Researcher: The target is an NADH:ubiquinone oxidoreductase 30kDa subunit domain-containing protein from Acidobacteriota.

Target sequence: MVGRDWESEVKAVFGEDNVSRGADGYFWVQIGPQALRESVAALKDRLGLTNLSTIVAEDMREHYLLSYPFLGGIVVTLQVRIDKDKPEVPSLAGTVAGAIVYEREVHDVMGITPVGHPDLRRQVLPDDWPVGVHPLRKDTKLPSGSME

Starting binder sequence: MSEYEKIFEEIEAELGDSLEELAYKNGKAYAHFKIAKKFYDEGLSKNPKYFERIVKNLQEELEKMR

The two are predicted to dock like this:
């Protein structure tokens, strides 16, 4: 064999059943929220992937979904299912550049709390936005803004 | 049609097929776009209190990408 076999390496780190590869060649890795910090450490230590580009939050029917795309020689996106009854995830602030801001954005729009975040405050929502209203949740009614 | 409704419509048209890519290039811009789109689709974009500021922030994030 010539060259690096990324698929085998990613599967060795995360388990074959948790790894898929899209048509674009990007890797997708399903993990539990409790495994997030160790998964990030494994990306850095075993695959050399240190650049988190964003955190994407989606409201699915049965759960919230967080996607953590790590960029480098390949792309590996960690995907975390979040129970709607306990919308929490461990904070990556302090270990991953940019995470402190991305986690504020996720909390703003989806109401998922980054546990251990050092300075959780509003990032994208206007200052006078109603407390506890997370606009990208499917069940959220948007504030009219006309009522003062 | 408000000034910011027109601006949002132009942004949506310019993004076109690139919207999905925006999520991975600039998650902040993507978040602002999705919030603005929800206001717009639900008929709440005529009230400028939130929509105007969200669209302005979206413009700012898109400008950072140039």
């Amino acid at each position: 064999m010539v060259g690096r076999d990324w698929e085998s390496e990613v599967k060795a780190v995360f388990g074959e059943d948790n790894v898929s590869r899209g048509a674009d060649g990007y890797f997708w890795v399903q993990i539990g929220p409790q495994a997030l910090r160790e998964s990030v450490a494994a990306l850095k230590d075993r695959l050399g992937l240190t650049n988190l580009s964003t955190i994407v939050a989606e409201d699915m029917r049965e759960h919230y979904l967080l996607s953590y795309p790590f960029l480098g020689g390949i792309v590996v996106t960690l995907q975390v299912r979040i129970d709607k009854d306990k919308p929490e995830v461990p904070s990556l602030a302090g270990t991953v550049a940019g995470a402190i801001v991305y986690e504020r954005e996720v909390h703003d729009v989806m109401g998922i709390t980054p546990v251990g975040h050092p300075d959780l405050r509003r990032q994208v929502l206007p200052d006078d936005w109603p407390v506890g209203v997370h606009p990208l949740r499917k069940d959220t009614k948007l504030p009219s803004g006309s009522m003062e | 049609m408000s000034e910011y409704e027109k601006i949002f419509e132009e942004i949506e048209a310019e993004l076109g097929d690139s919207l999905e890519e925006l999520a991975y290039k600039n998650g902040k811009a993507y978040a602002h776009f999705k919030i603005a789109k929800k206001f717009y689709d639900e008929g709440l974009s005529k009230n400028p209190k939130y929509f105007e500021r969200i669209v302005k922030n979206l413009q700012e994030e898109l400008e950072k990408m140039r």

Modeller: All structures and changes in binding here are computed, not measured.

Researcher: The first candidate swaps Tyr24 to Phe in the binder's second helix. How does it fare?

Modeller: Predicted binding is about the same, so the starting design remains the current lead. Tyr24 rests against the target's Pro69. Phe keeps that contact, reaches target Tyr26 and Trp28, and hydrogen-bonds through its backbone to target Ser53. The hydroxyl appears dispensable.

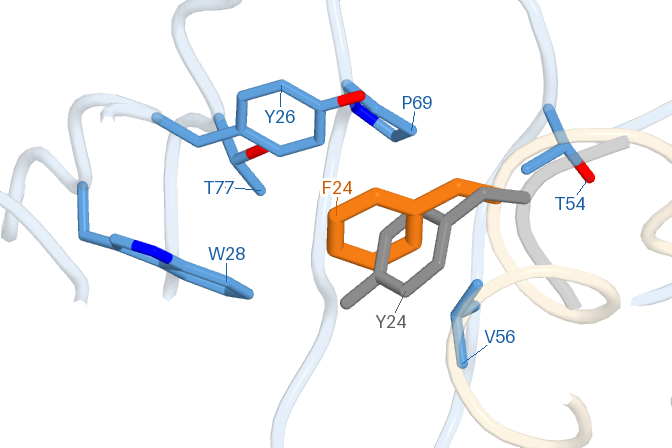
Tyr24 to Phe near target Tyr26, Trp28 and Pro69, with the old side chain gray, the new one orange and target residues blue. The close-ups each come from a single predicted structure, whose polar contacts are dashed; a bond that most other predictions lack is treated as absent in the text.

Researcher: What about Phe39 to Glu, in the third helix?

Modeller: It is expected to be a far weaker binder. Phe39 lies against the target's Trp129 and Leu142, whereas the Glu variant has no reliably modelled placement. A charge is probably costly to bury on this nonpolar patch.

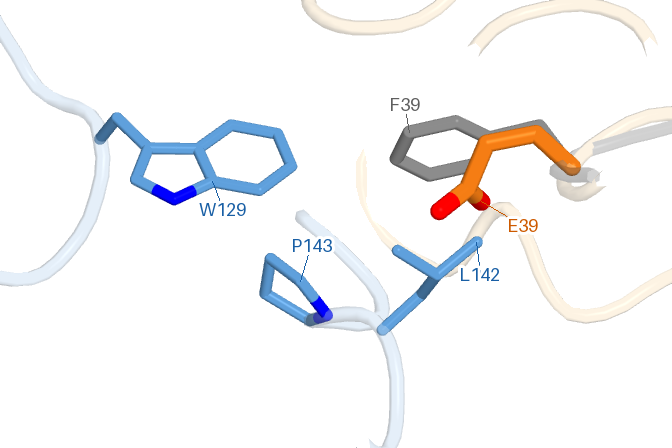
Phe39 to Glu, overlaid on the earlier pose, with target Trp129, Leu142 and Pro143.

Researcher: And Glu20 to Met with Tyr24 to Met, both in the second helix?

Modeller: The pair is predicted to boost binding, giving a new lead. Glu20 has no lasting contact, while Met20 reaches the target's Val56. Met24 keeps the contact with target Pro69, and binder Tyr30 also meets Val56. Flexible, nonpolar side chains plausibly suit these hydrophobic strands, though neither swap can take the credit alone.

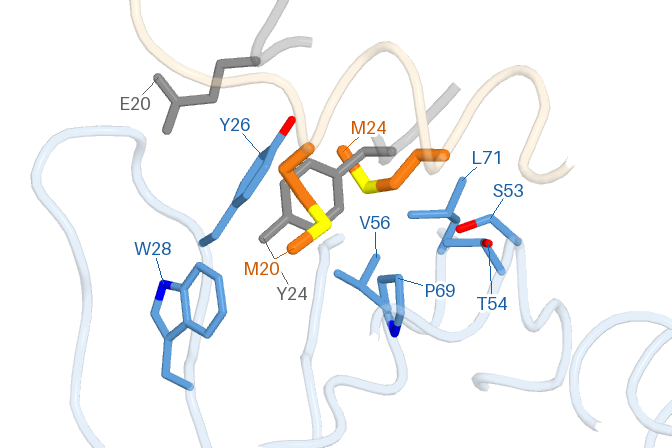
Glu20 to Met and Tyr24 to Met near target Tyr26, Trp28, Val56 and Pro69.

Researcher: What does Lys34 to Tyr do in the third helix?

Modeller: It underperforms the current lead in silico by a wide margin. Both side chains touch the target's Leu136, so the contacts don't explain the drop.

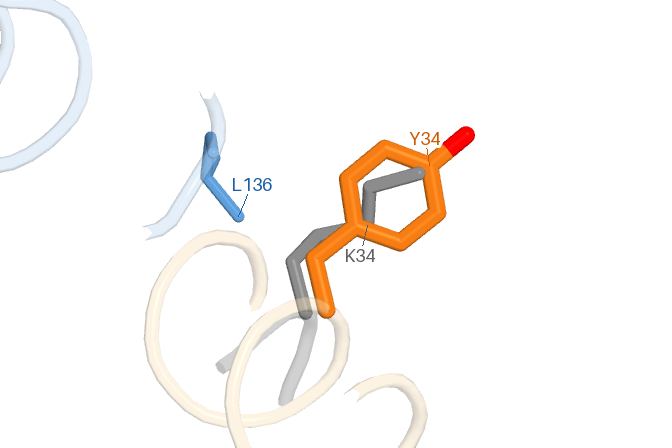
Lys34 to Tyr beside target Leu136.

Researcher: How about Ala31 to Ile, in the same helix?

Modeller: This candidate is predicted to bind more tightly and becomes the current lead. Ala31 touches the target's Val124, whereas Ile extends to Glu105 on a target helix. Binder His32 loses its contact with Val124. The larger, branched side chain may fill space against the nonpolar part of the glutamate.

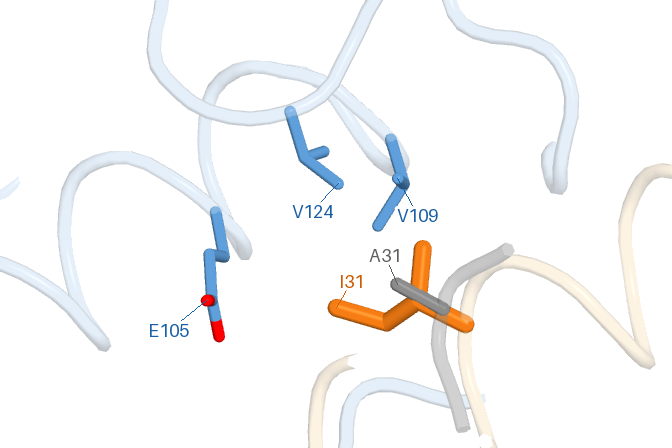
Ala31 to Ile among target Glu105, Val109 and Val124.

Researcher: And Arg53 to Lys, in the binder's fourth helix?

Modeller: Predicted binding hardly moves, and the lead stands. Arg53 leans on the target's Pro126 and forms a salt bridge with its Asp128. Lys keeps only the proline contact, but binder Lys49 now pairs with Asp128, which may compensate.

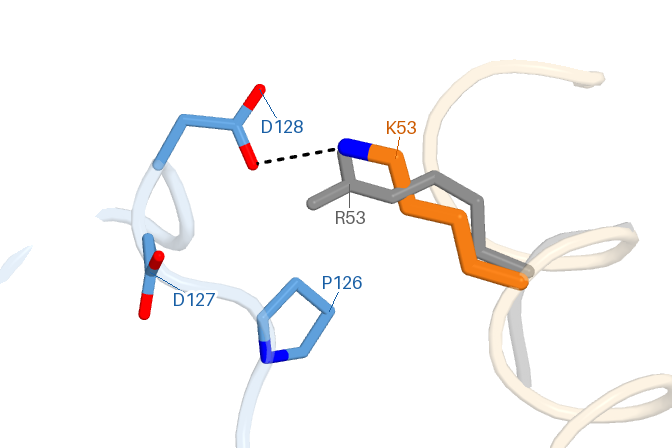
Arg53 to Lys near target Pro126, Asp127 and Asp128.

Researcher: What happens with Phe39 to Met?

Modeller: It performs on a par with the current lead in silico and isn't kept. Met holds the target's Leu142 but lets go of Trp129, while binder Glu42, Leu44 and Tyr50 gain contacts along the same target loop. Taken with the Glu result, this suggests that nonpolar character matters more here than a ring.

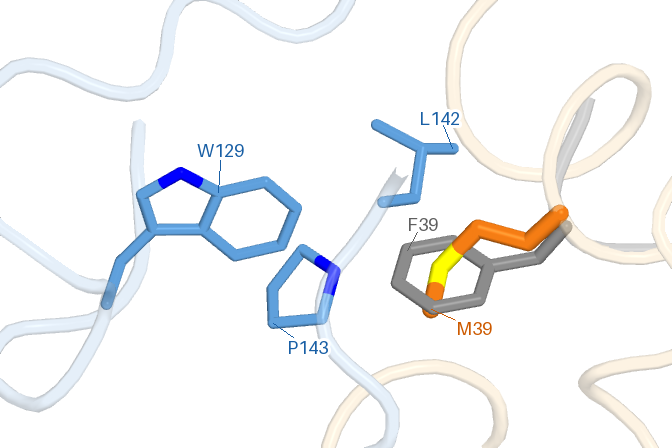
Phe39 to Met with target Trp129, Leu142 and Pro143.

Researcher: How does Tyr50 to Ser fare, in the fourth helix?

Modeller: That swap is predicted to diminish binding sharply. Tyr50 nestles among the target's Pro126, Asp128, Trp129, Pro130 and Pro143, and hydrogen-bonds to the Asp128 backbone. Ser only grazes target Pro143 and Met147. Binder Leu44 also leaves target Leu142, although binder Ile54 gains Pro126. Serine is probably too small to fill this proline-rich niche.

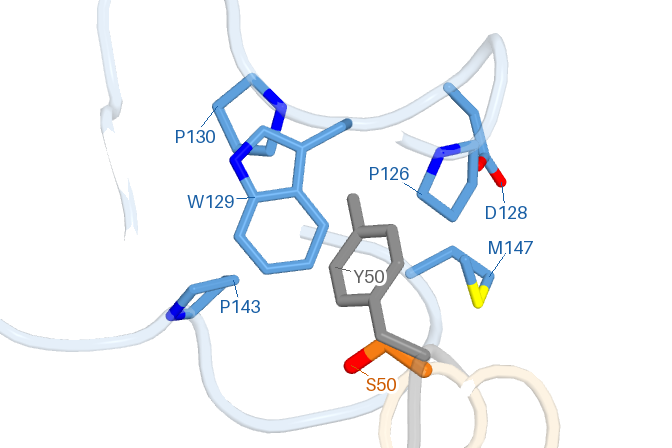
Tyr50 to Ser amid target Pro126, Asp128, Trp129, Pro130 and Pro143.

Researcher: What about Met24 to Gly in the binder?

Modeller: Expect a weaker binder than the current lead. Met24 covers the target's Tyr26 and Pro69, while Gly merely brushes target Ser53 and Thr54. Losing the side chain likely uncovers that patch, and glycine may also loosen the helix.

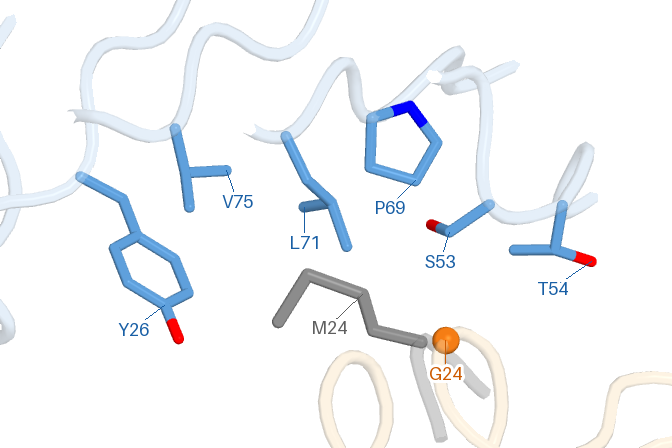
Met24 to Gly near target Tyr26, Ser53, Thr54 and Pro69.

Researcher: And Leu44 to Val, in the loop after the third helix?

Modeller: No real change in binding is predicted, so Leu stays. The shorter Val loses Leu44's contact with the target's Leu142, but binder Glu42 moves against that residue. This loop contact seems replaceable.

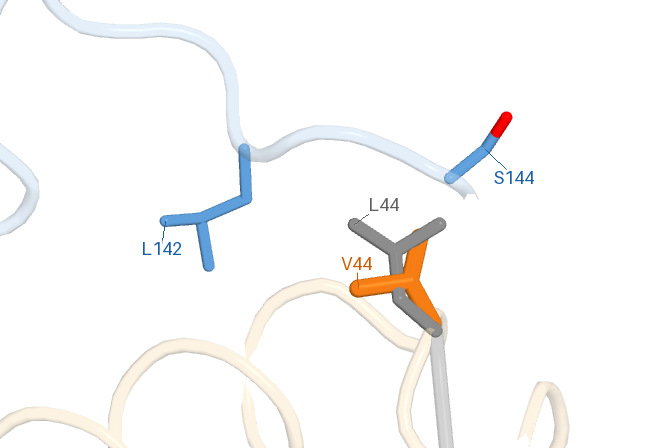
Leu44 to Val near target Leu142 and Ser144.

Researcher: What does Met20 to Gln do?

Modeller: It is expected to bind about as well as the current lead, which is retained. Met20 lies against the target's Trp28 and Val56, whereas the polar Gln only skims Trp28, and binder Met24 slips off target Pro69. Those losses cost surprisingly little, so Met20 does not look essential.

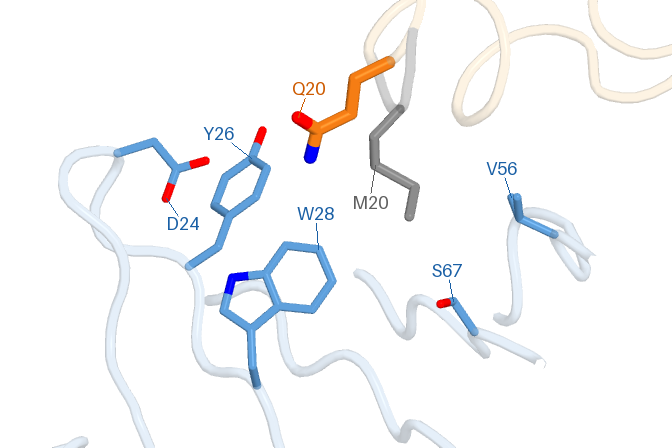
Met20 to Gln near target Tyr26, Trp28 and Val56.

Researcher: How about Glu42 to Gln, in the third helix?

Modeller: The candidate ties with the current lead in silico and is set aside. Glu42 hardly reaches the target's Leu142, and the neutral Gln settles against it. Neither the charge nor that closer contact seems to matter much.

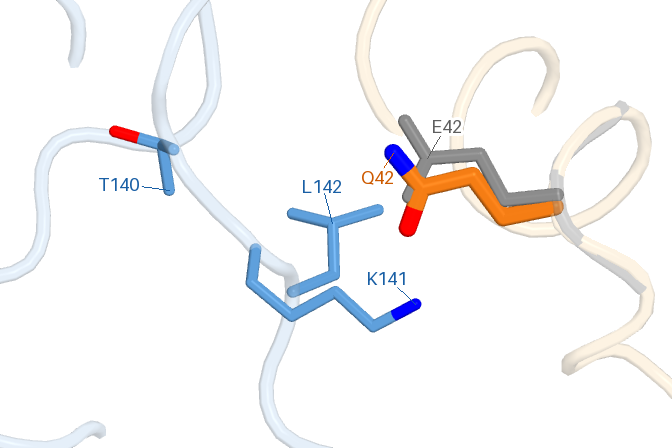
Glu42 to Gln beside target Thr140, Lys141 and Leu142.

Researcher: And Glu21 to Ile, in the second helix?

Modeller: It is predicted to bind much more weakly, with no dependable placement on the target. Glu21 makes only glancing contact with target Tyr26, which doesn't account for so large an effect.

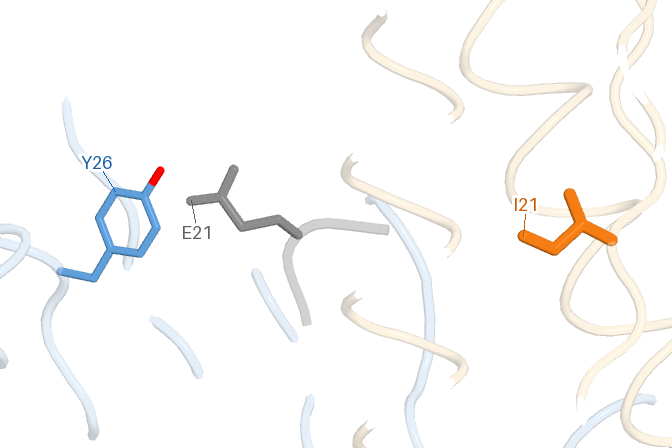
Glu21 to Ile, overlaid on the earlier pose, beside target Tyr26.

Researcher: What about Lys28 to Tyr in the binder's third helix, with Ile54 to Tyr in its fourth?

Modeller: Together they leave predicted binding about level, and neither is kept. Lys28 and Ile54 only brush the target's Glu105 and Trp129, respectively. Tyr28 rests on target Val124, and Tyr54 hydrogen-bonds to that residue's backbone. Binder His32 and Glu42 gain contacts too. At target Asp128, however, binder Tyr50 loses its packing and the salt bridge passes from Arg53 to Lys49. Gains and losses may cancel.

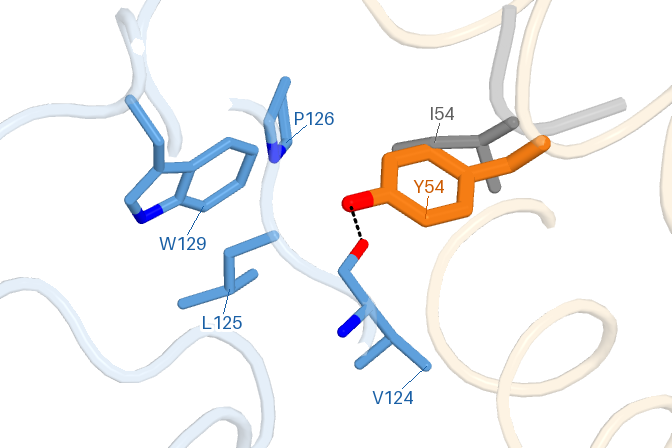
Ile54 to Tyr near target Val124, Leu125, Pro126 and Trp129.

Researcher: How does Gly27 to Tyr in the third helix fare alongside Asn47 to Trp in the following loop?

Modeller: The pair heavily underperforms in silico, and the binder's position becomes uncertain. Gly27 just touches the target's Thr54, while Asn47 sits against target Ser144 and hydrogen-bonds to its backbone. A ring may crowd the glycine site, or Trp may disrupt the loop contact, but the effects can't be separated.

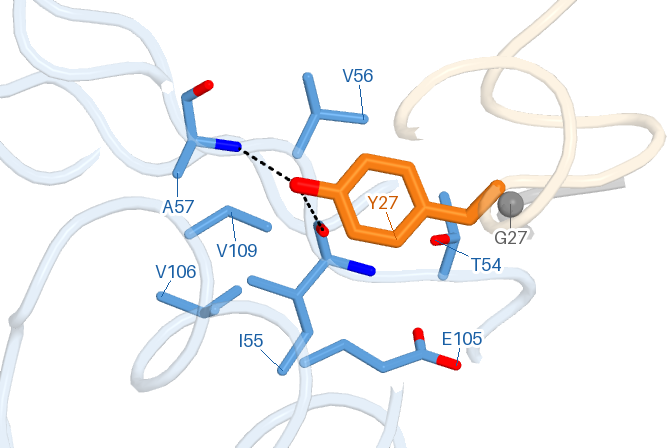
Gly27 to Tyr near target Thr54, Val56, Glu105 and Val109.

Researcher: And Ile31 to Met with Ile54 to Val in the binder?

Modeller: A far weaker binder is expected. Met31 touches the target's Val109 in place of Glu105, and Val54 loses Ile's faint contact with target Trp129. The unbranched Met may fit less snugly, though either swap could be responsible.

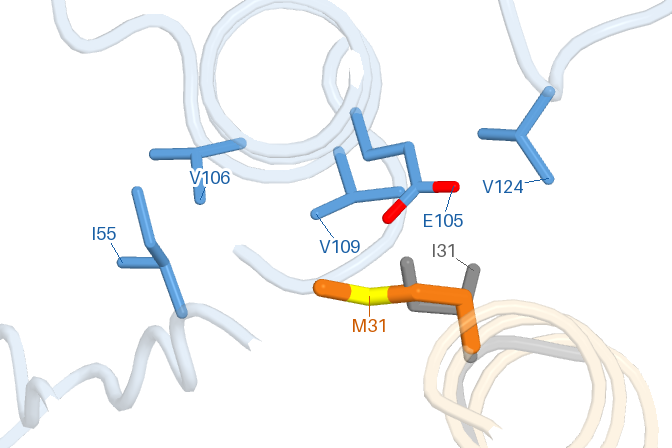
Ile31 to Met among target Glu105, Val109 and Val124.

Researcher: What happens with Lys34 to Phe?

Modeller: This is predicted to diminish binding greatly. Phe retains the contact with the target's Leu136, and binder Met24 gains one with target Ser53, so the contacts offer no explanation. Since Tyr behaves similarly, lysine's charge or flexibility may be what counts.

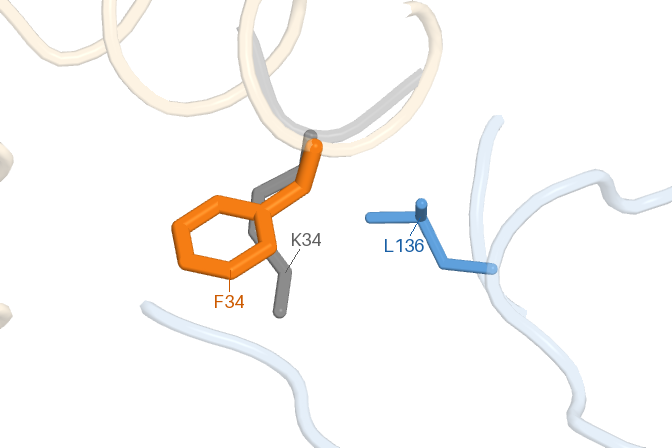
Lys34 to Phe beside target Leu136.

Researcher: And His32 to Tyr, in the third helix?

Modeller: It outperforms the current lead in silico and takes its place. His32 scarcely reaches the target's Val124, while Tyr sits against it. The larger, less polar ring probably covers the valine better, even though binder Met20 loses contact with target Trp28.

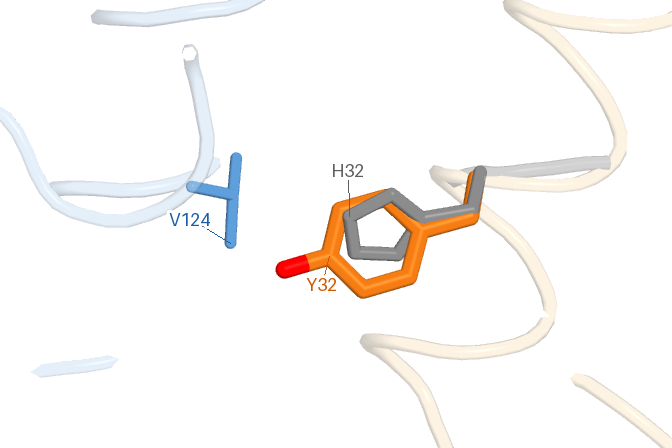
His32 to Tyr beside target Val124.

Researcher: Which design comes out best overall?

Modeller: The one carrying Glu20 to Met, Tyr24 to Met, Ala31 to Ile and His32 to Tyr. It has a confidently modelled interface and is predicted to bind far more tightly than the starting design.

Its sequence is: MSEYEKIFEEIEAELGDSLMELAMKNGKAYIYFKIAKKFYDEGLSKNPKYFERIVKNLQEELEKMR

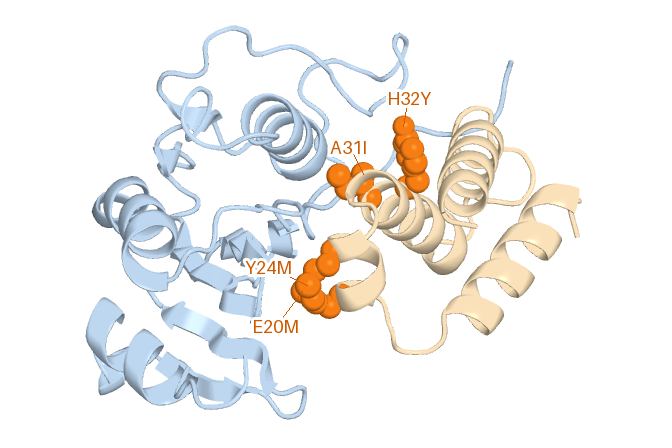
The whole final complex, with the target pale blue, the binder pale orange and the side chains that differ from the start as orange spheres.

Researcher: What does this target want from a binder?

Modeller: The predictions favor a large aromatic at binder position 50, against target Pro126, Trp129 and Pro143, and a nonpolar Phe or Met at 39, against target Leu142. They also favor Ile at 31 by target Glu105, Tyr at 32 on target Val124, and a sizeable hydrophobic side chain at 24 over target Pro69. Met suits position 20, though Gln does about as well.

Binder Lys38 hydrogen-bonds to the backbone of target Pro135, Arg137 and Thr140, and binder Ile35 lies against target Pro135 and Leu136, but neither is varied here. Target Asp128 pairs with binder Lys49 or Arg53, so a nearby positive charge looks worth keeping. Binder positions 42 and 44 tolerate conservative swaps.

The predictions argue against Glu at binder position 39, tiny residues at 24 or 50, Phe or Tyr in place of Lys34, and Ile in place of Glu21. They also disfavor Tyr27 combined with Trp47, and Met31 combined with Val54.